The target is a Cupin 2 conserved barrel domain-containing protein from the Aspergillaceae, possibly a single domain of it. Its site consists of beta strands rich in aromatic side chains, with a histidine-bearing loop on one side and helical arginines on the other.

Target sequence: MLHSIRRSKNTPARLRHASTRRVEGRERMAAETYPIGTRGECERLVRDWGFRNVFTWSDGSNAHYPPHRHGGLTTHLIIRGSMTVTYPEDNASLHGGEVKKETHGVGARVDVPAGKLHEVWMGDGGCEYVIGE

The starting design was a 74-residue helical minibinder: NEEEIMRAYMIASSYTDEAGLRVLRRLRRAIRELIRRVEAEPEDSEERREQLRRLRELERNIETRIELIEERAQ

In silico complex, binder last:
Amino acid sequence: MLHSIRRSKNTPARLRHASTRRVEGRERMAAETYPIGTRGECERLVRDWGFRNVFTWSDGSNAHYPPHRHGGLTTHLIIRGSMTVTYPEDNASLHGGEVKKETHGVGARVDVPAGKLHEVWMGDGGCEYVIGE
Amino acid sequence: NEEEIMRAYMIASSYTDEAGLRVLRRLRRAIRELIRRVEAEPEDSEERREQLRRLRELERNIETRIELIEERAQ
């Protein structure tokens, strides 16, 4: 199994030096949109989150990853285009068999927990994203 | 092709056992061959240079994963 490491991120600071990061309400990172700079800056951000194996990939229009799982927590920082994810186990157990799809755009962090079955489609314009494992 | 290699890399279920290691070694071989073929193309273009960058980065990540698994098996 892959080992995944996470790190907290900075929040907009109303405090002077803002070393007191947003510790209240921790684990809210999935809803936030990150500023997207250069590829190197985005890769550094994902490394700062604690992922040991980090790289950037680009898929073409409507690329499709059939249902699969990873051995460890895997993150995806979207830097161009869009990515759509569904979770077949949730669809069956939580949504009465209805397929729920989640579409993520530029600046989104998309985490897939270790062992969770997921299926992915890239948008009509493709998707470029930074992977952390 | 590179999409197939990336898909197989992402779909692989384990990086920590012998089955996962065999898959990763196969992918390493495949990506090295693909890099050699792209490097042999006579035309140098921005698209080819970006393709090589992506392929070399994926190769590096595959190799890093193999090394980690091999070191833990020691």

On the binder's first helix, Met6 lay against the target's Phe55 and Trp57, while Arg7, Met10 and Ile11 followed the target from His64 to His70. On the third helix, Arg54, Leu58 and Asn61 shared the same aromatic pair, and Glu50 and Arg65 formed salt bridges with the target's Arg39 and Glu133, respectively.

Each trial altered the working design, meaning the best one so far. All structures and outcomes here were predicted by computer, and none was confirmed by experiment.

The first trial, Arg53Tyr, came out level with the starting design in the prediction and was not kept. On the third helix, Arg53 had sat close to another positive charge, the target's Arg39. Tyrosine rested against that arginine and hydrogen-bonded to the target's Glu43. The chemistry looked friendlier, so the tie suggested that the repulsion had cost little.

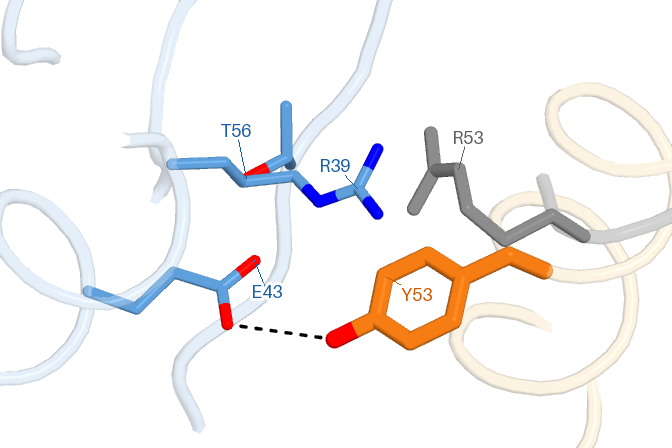
Arg53Tyr, with the old side chain in gray, the new one in orange, and the target's Arg39, Glu43 and Thr56 in blue. Each close-up shows one of several predicted models, with close polar atoms joined by dashes; the discussion ignores those that don't recur across predictions.

Met6Tyr, in the second trial, came out behind. Methionine had nestled against the target's Phe55 and Trp57, and with tyrosine the binder could not be placed reliably. A flexible chain may fit against those rings in a way that a rigid, bulkier ring cannot.

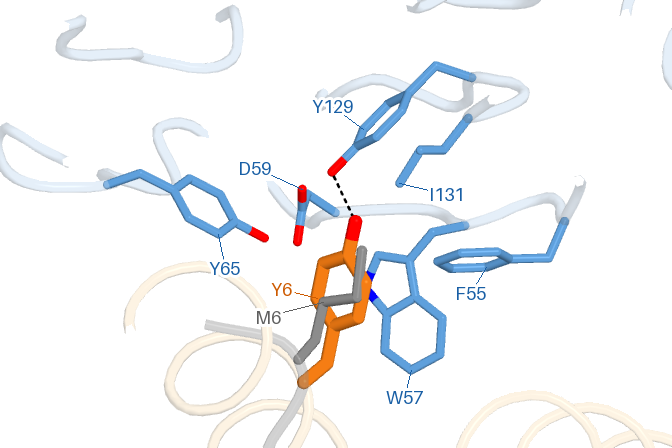
Met6Tyr among the target's Phe55, Trp57, Tyr65 and neighboring residues.

The third trial, Tyr9Phe/Arg53Lys, made no real difference and was set aside. Without its hydroxyl, position 9 on the first helix lost its hydrogen bond to the target's Glu133 and had no lasting contact. Lys53 lay against the target's Arg39, still pairing like charges. The lost bond appeared dispensable, at least in this combination.

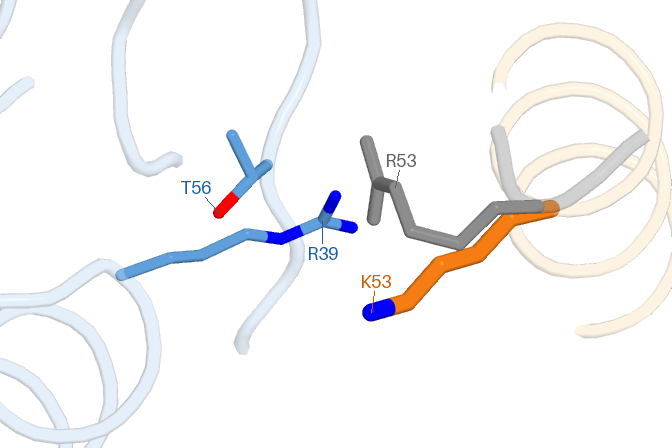
Arg53Lys beside the target's Arg39 and Thr56.

Tyr9His/Ile11Val/Arg54Phe fell far behind in the fourth trial. Tyr9 had bonded to the target's Glu133, Ile11 had covered its Pro66 and His68, and Arg54 had leaned on its Trp57. The variant found no convincing position. Valine's shorter reach toward the loop could have contributed, but the three effects could not be separated.

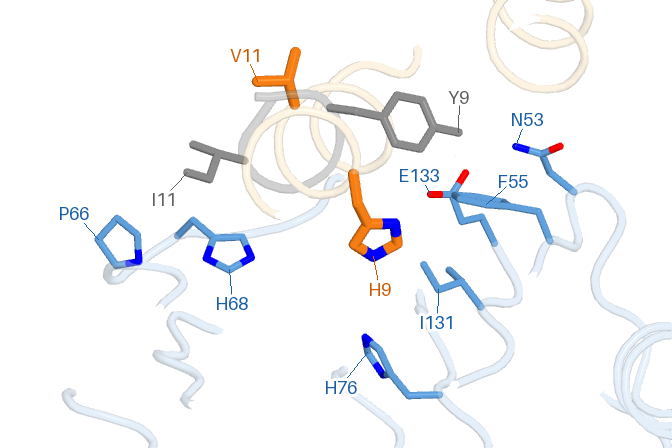
Tyr9His and Ile11Val, overlaid on the earlier design's pose, near the target's Phe55, Pro66, His68 and Glu133.

The fifth trial, Arg54Gln, came out ahead in the prediction and became the working design. Glutamine preserved this third-helix position's contact with the target's Trp57 and added a hydrogen bond to the backbone of its Ser58. A neutral amide can both donate and accept hydrogen bonds, which probably suited the exposed strand. Elsewhere, the binder's Met6 reached the target's Tyr65, and Ser14 met the target's His70.

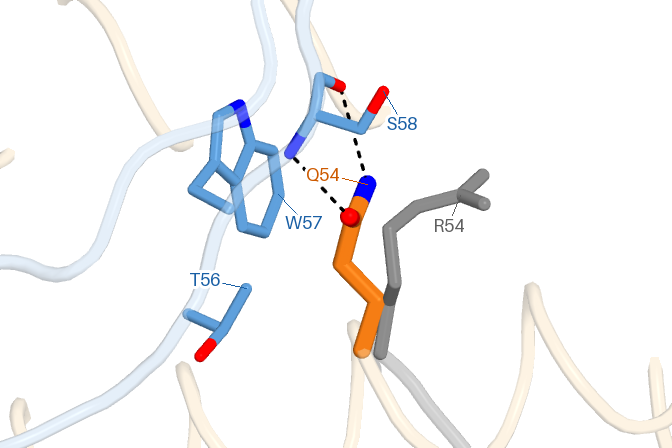
Arg54Gln with the target's Thr56, Trp57 and Ser58.

In the sixth trial, Asn61Met moved ahead and was carried forward. Asparagine had touched only the target's Phe55, whereas methionine extended across its Asn53, Phe55 and Glu133. A longer, nonpolar side chain plausibly covered the aromatic ring better than a short amide. The binder's Arg60 also gained a hydrogen bond to the backbone of the target's Val54, although Ser14 slipped off the target's His70.

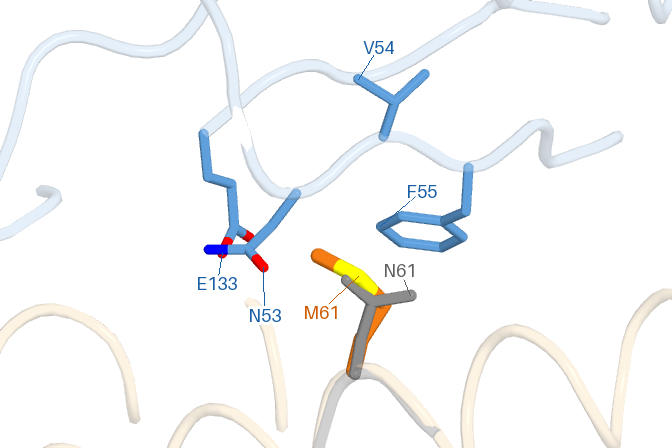
Asn61Met with the target's Asn53, Val54, Phe55 and Glu133.

The seventh trial, Ala8Gly/Met10Gln/Ser14Gly, came out ahead, and all three first-helix substitutions joined the working design. Position 8 had no stable contact before or after. Gln10 retained methionine's contacts with the target's Tyr65 and His70 but gave up its Ile131. Ser14 had rested on the target's Arg69, while Gly14 only grazed the loop from Arg69 to Gly71. Glycine may have made room for that loop, but the contacts did not clearly explain the gain or single out a substitution.

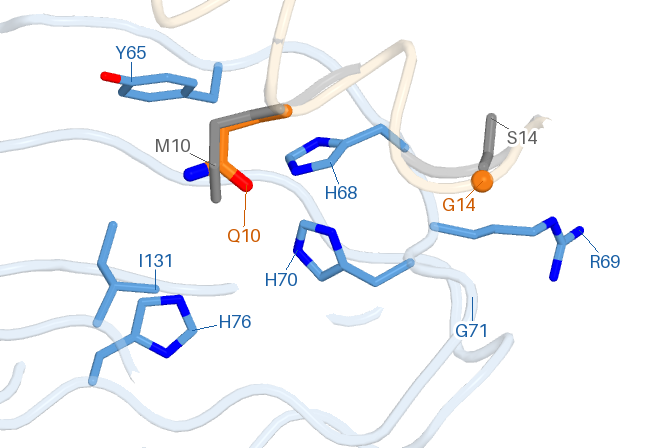
Met10Gln and Ser14Gly near the target's Tyr65, Arg69, His70, Gly71 and Ile131.

Arg53Lys, alone in the eighth trial, landed far behind. Lysine stayed near the positive charge of the target's Arg39 without lying against it as arginine now did, and the binder's Glu2 lost touch with the target's Trp57. These modest shifts hardly accounted for so large a drop. Since lysine had been tolerated in the third trial, its effect seemed to depend on the surrounding sequence.

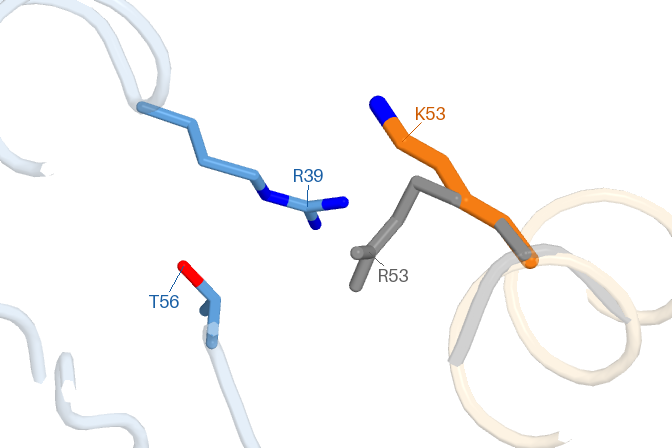
Arg53Lys with the target's Arg39 and Thr56.

The ninth trial, Gly14Pro, trailed by a wide margin. Glycine had skimmed the target's Arg69, His70 and Gly71, and with proline no dependable arrangement emerged. Proline lacks the backbone hydrogen used in helical bonding, so it may have distorted the end of the first helix or crowded the target's loop.

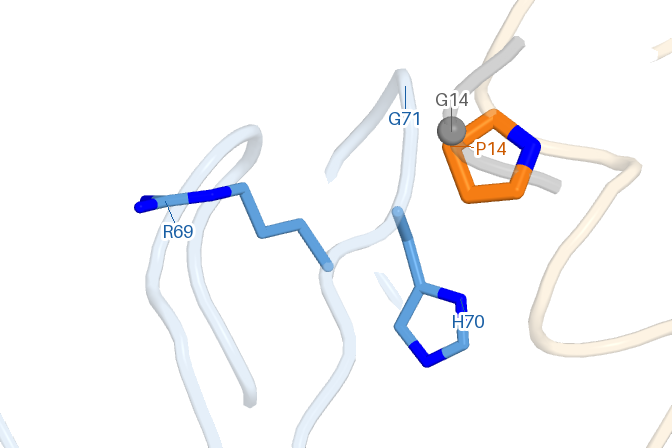
Gly14Pro, overlaid on the earlier design's pose, beside the target's Arg69, His70 and Gly71.

Glu3Gln/Tyr15Gly finished about even in the tenth trial, leaving the working design unchanged. Early in the first helix, Glu3 had touched the target's Ala63 near its negatively charged Asp59. Glutamine removed that charge conflict but only brushed the surface. Position 15, in a binder loop, made no lasting contact with either side chain.

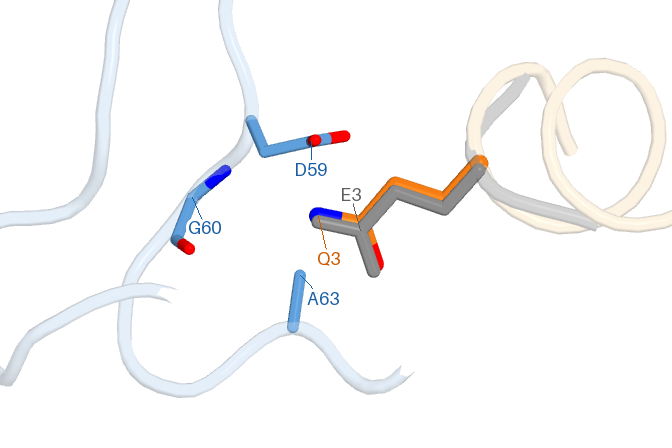
Glu3Gln near the target's Asp59, Gly60 and Ala63.

With Arg65Asn, the eleventh trial came out far behind in the prediction. Arginine had formed a salt bridge to the target's Glu133, which a short, neutral asparagine cannot reproduce. The binder settled differently, with Asn65 against the target's Trp57 and bonded to its Ser58 backbone. The salt bridge had probably helped hold the third helix in place.

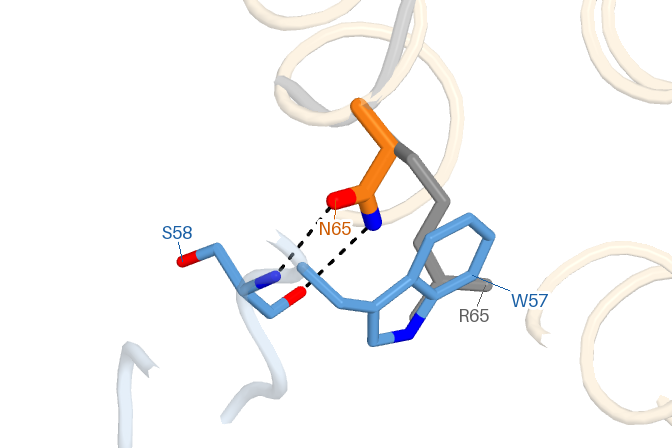
Arg65Asn near the target's Trp57 and Ser58, with the old binder overlaid on the new pose.

The twelfth trial, Arg7Glu/Gln10Glu, dropped far behind. Arg7 had hydrogen-bonded to the target's His64 backbone and stretched along its Tyr65 and Pro66, but Glu7 held no steady contact. In the rearranged complex, position 10 left the target's Tyr65 and His70 for its Arg69. The added negative charge may have redirected the first helix, though neither substitution was tested alone.

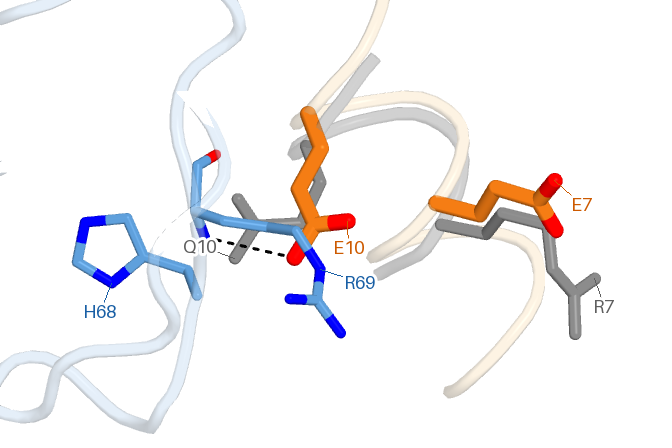
Gln10Glu and Arg7Glu with the target's His68 and Arg69, the old binder overlaid on the new pose.

Gln10Glu/Glu57Tyr/Met61His put the thirteenth trial far behind. The binder shifted, and Glu10 again lay against the target's Arg69. Position 57 traded the target's Phe55 for its Trp57, Tyr65 and Ile131. His61 kept the target's Phe55, exchanged its Asn53 for Ile131 and bonded to its Glu133. These new contacts evidently did not compensate. Glu10, shared with the previous trial, was a plausible but unproven cause.

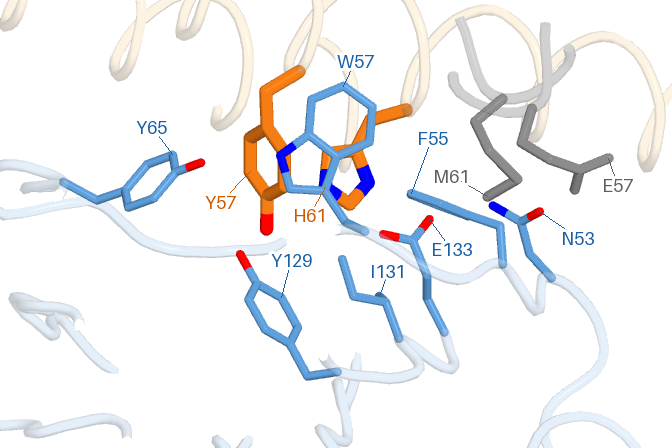
Met61His and Glu57Tyr among the target's Phe55, Trp57, Tyr65, Ile131 and Glu133.

In the fourteenth trial, Met6Asn/Gln10Lys came out a long way behind. Met6 had covered the target's Phe55, Trp57 and Tyr65, with Gln10 alongside on the target's Tyr65 and His70. The variant had no reliable placement. Losing nonpolar cover over the rings, adding a charge beside them, or both could have been responsible.

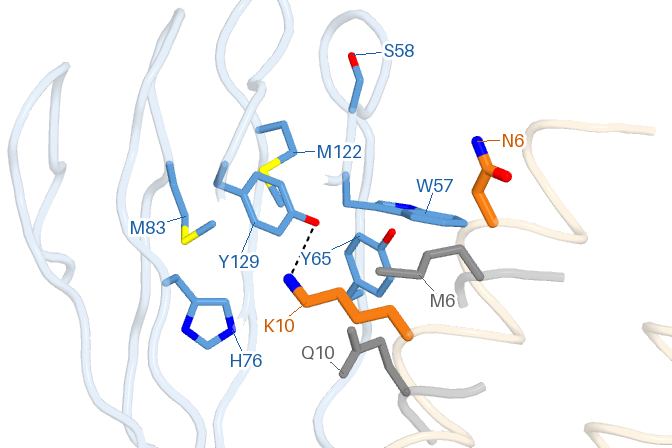
Gln10Lys and Met6Asn with target residues including Trp57, Ser58, Tyr65 and Tyr129.

The fifteenth trial, Glu3Gln/Gly20Ser, pulled ahead and became the working design. Gln3 kept contact with the target's Ala63 while removing the like charge near its Asp59. Position 20, on the second helix, had no steady contact either way. The binder's Ser13 now rested against the target's His70 and switched its hydrogen bond from that residue to the target's Gly71 backbone. Charge relief may have helped, but Glu3Gln had only tied when paired with Tyr15Gly, so it could not take sole credit.

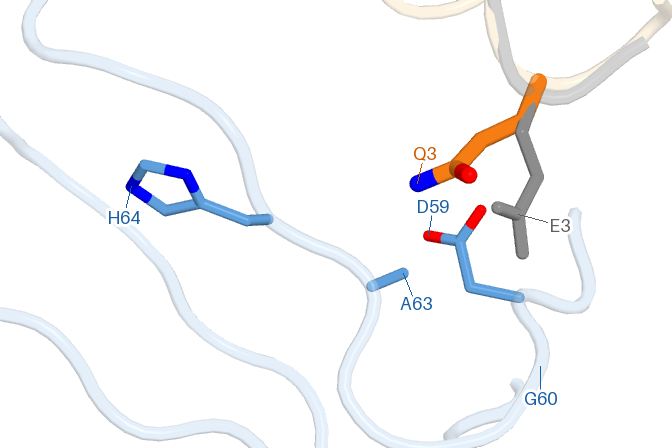
Glu3Gln with the target's Asp59, Gly60, Ala63 and His64.

Arg7Gln drew level in the sixteenth trial and was not adopted. Glutamine reproduced arginine's hydrogen bond to the target's His64 backbone and its contacts with the target's Tyr65 and Pro66, and the binder's Gln3 also bonded to that backbone. Position 7 therefore seemed to need reach and hydrogen bonding more than positive charge.

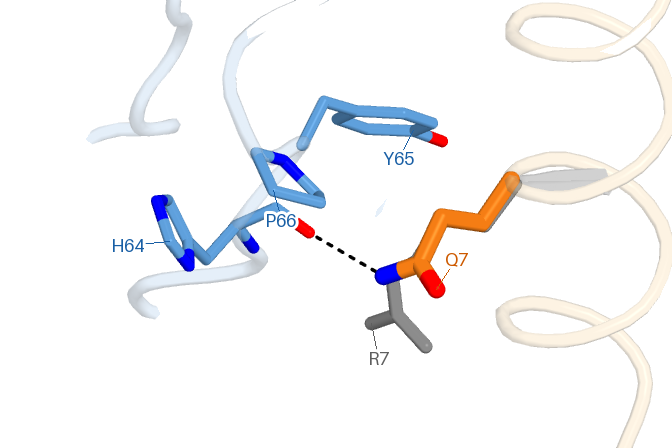
Arg7Gln beside the target's His64, Tyr65 and Pro66.

The seventeenth trial, Gln3Glu/Met6Arg/Gln10Lys, came out far behind in the prediction. The binder adopted another orientation, in which Glu3 lost the target's Ala63 and Arg6 merely grazed the target's Trp57, where methionine had spanned the aromatic patch. Lys10 left the target's His70, lying on its Trp57 and bonding to its Tyr65 and Tyr129. Charged side chains probably suited this patch poorly, though their individual effects were unresolved.

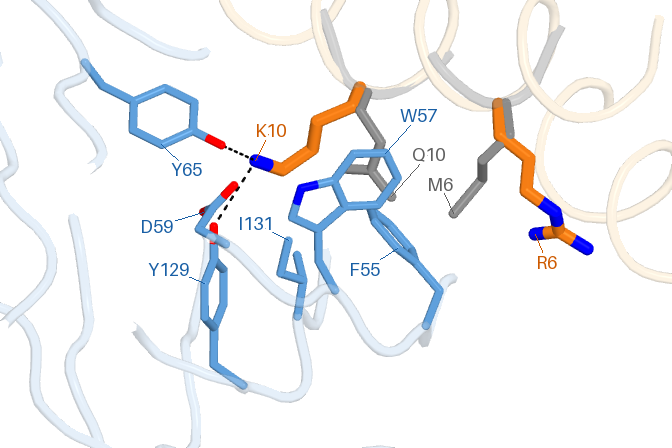
Gln10Lys and Met6Arg near the target's Phe55, Trp57, Tyr65 and Tyr129, with the old binder overlaid on the new pose.

The best design overall came from the fifteenth trial and stood far ahead of the start, with a confidently predicted interface. It carried Glu3Gln/Ala8Gly/Met10Gln/Ser14Gly/Gly20Ser/Arg54Gln/Asn61Met.

Final sequence: NEQEIMRGYQIASGYTDEASLRVLRRLRRAIRELIRRVEAEPEDSEERREQLRQLRELERMIETRIELIEERAQ

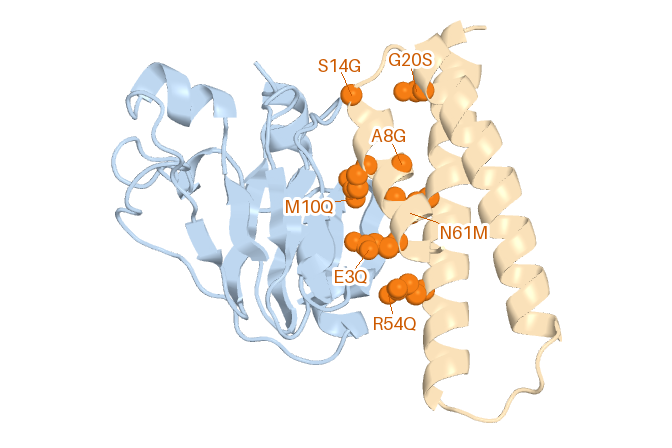
The final complex, with the target in pale blue, the binder in pale orange, and side chains that differ from the start as orange spheres.

The predictions favored a binder that covered the target's Phe55, Trp57 and Tyr65 with flexible nonpolar side chains: methionines at binder positions 6 and 61, alongside Leu58. Around them, they favored polar residues able to reach the target's backbone, with glutamine at 54 for its Ser58 and arginine or glutamine at 7 for its His64. The binder's Arg65 appeared to anchor the arrangement through the target's Glu133. Neutral glutamines at binder positions 3 and 10 and glycine at 14 were also favored, though only as parts of combined substitutions.

The clearest things to avoid in the binder, by prediction, were tyrosine at 6, proline at 14, loss of the salt bridge at 65 and, in the later sequence, lysine at 53. Every combination that put a charge at 10 or a polar residue such as asparagine or arginine at 6 also fell far behind, suggesting that this target prefers an uncharged surface over its aromatic patch, with hydrogen bonds and salt bridges around the edge.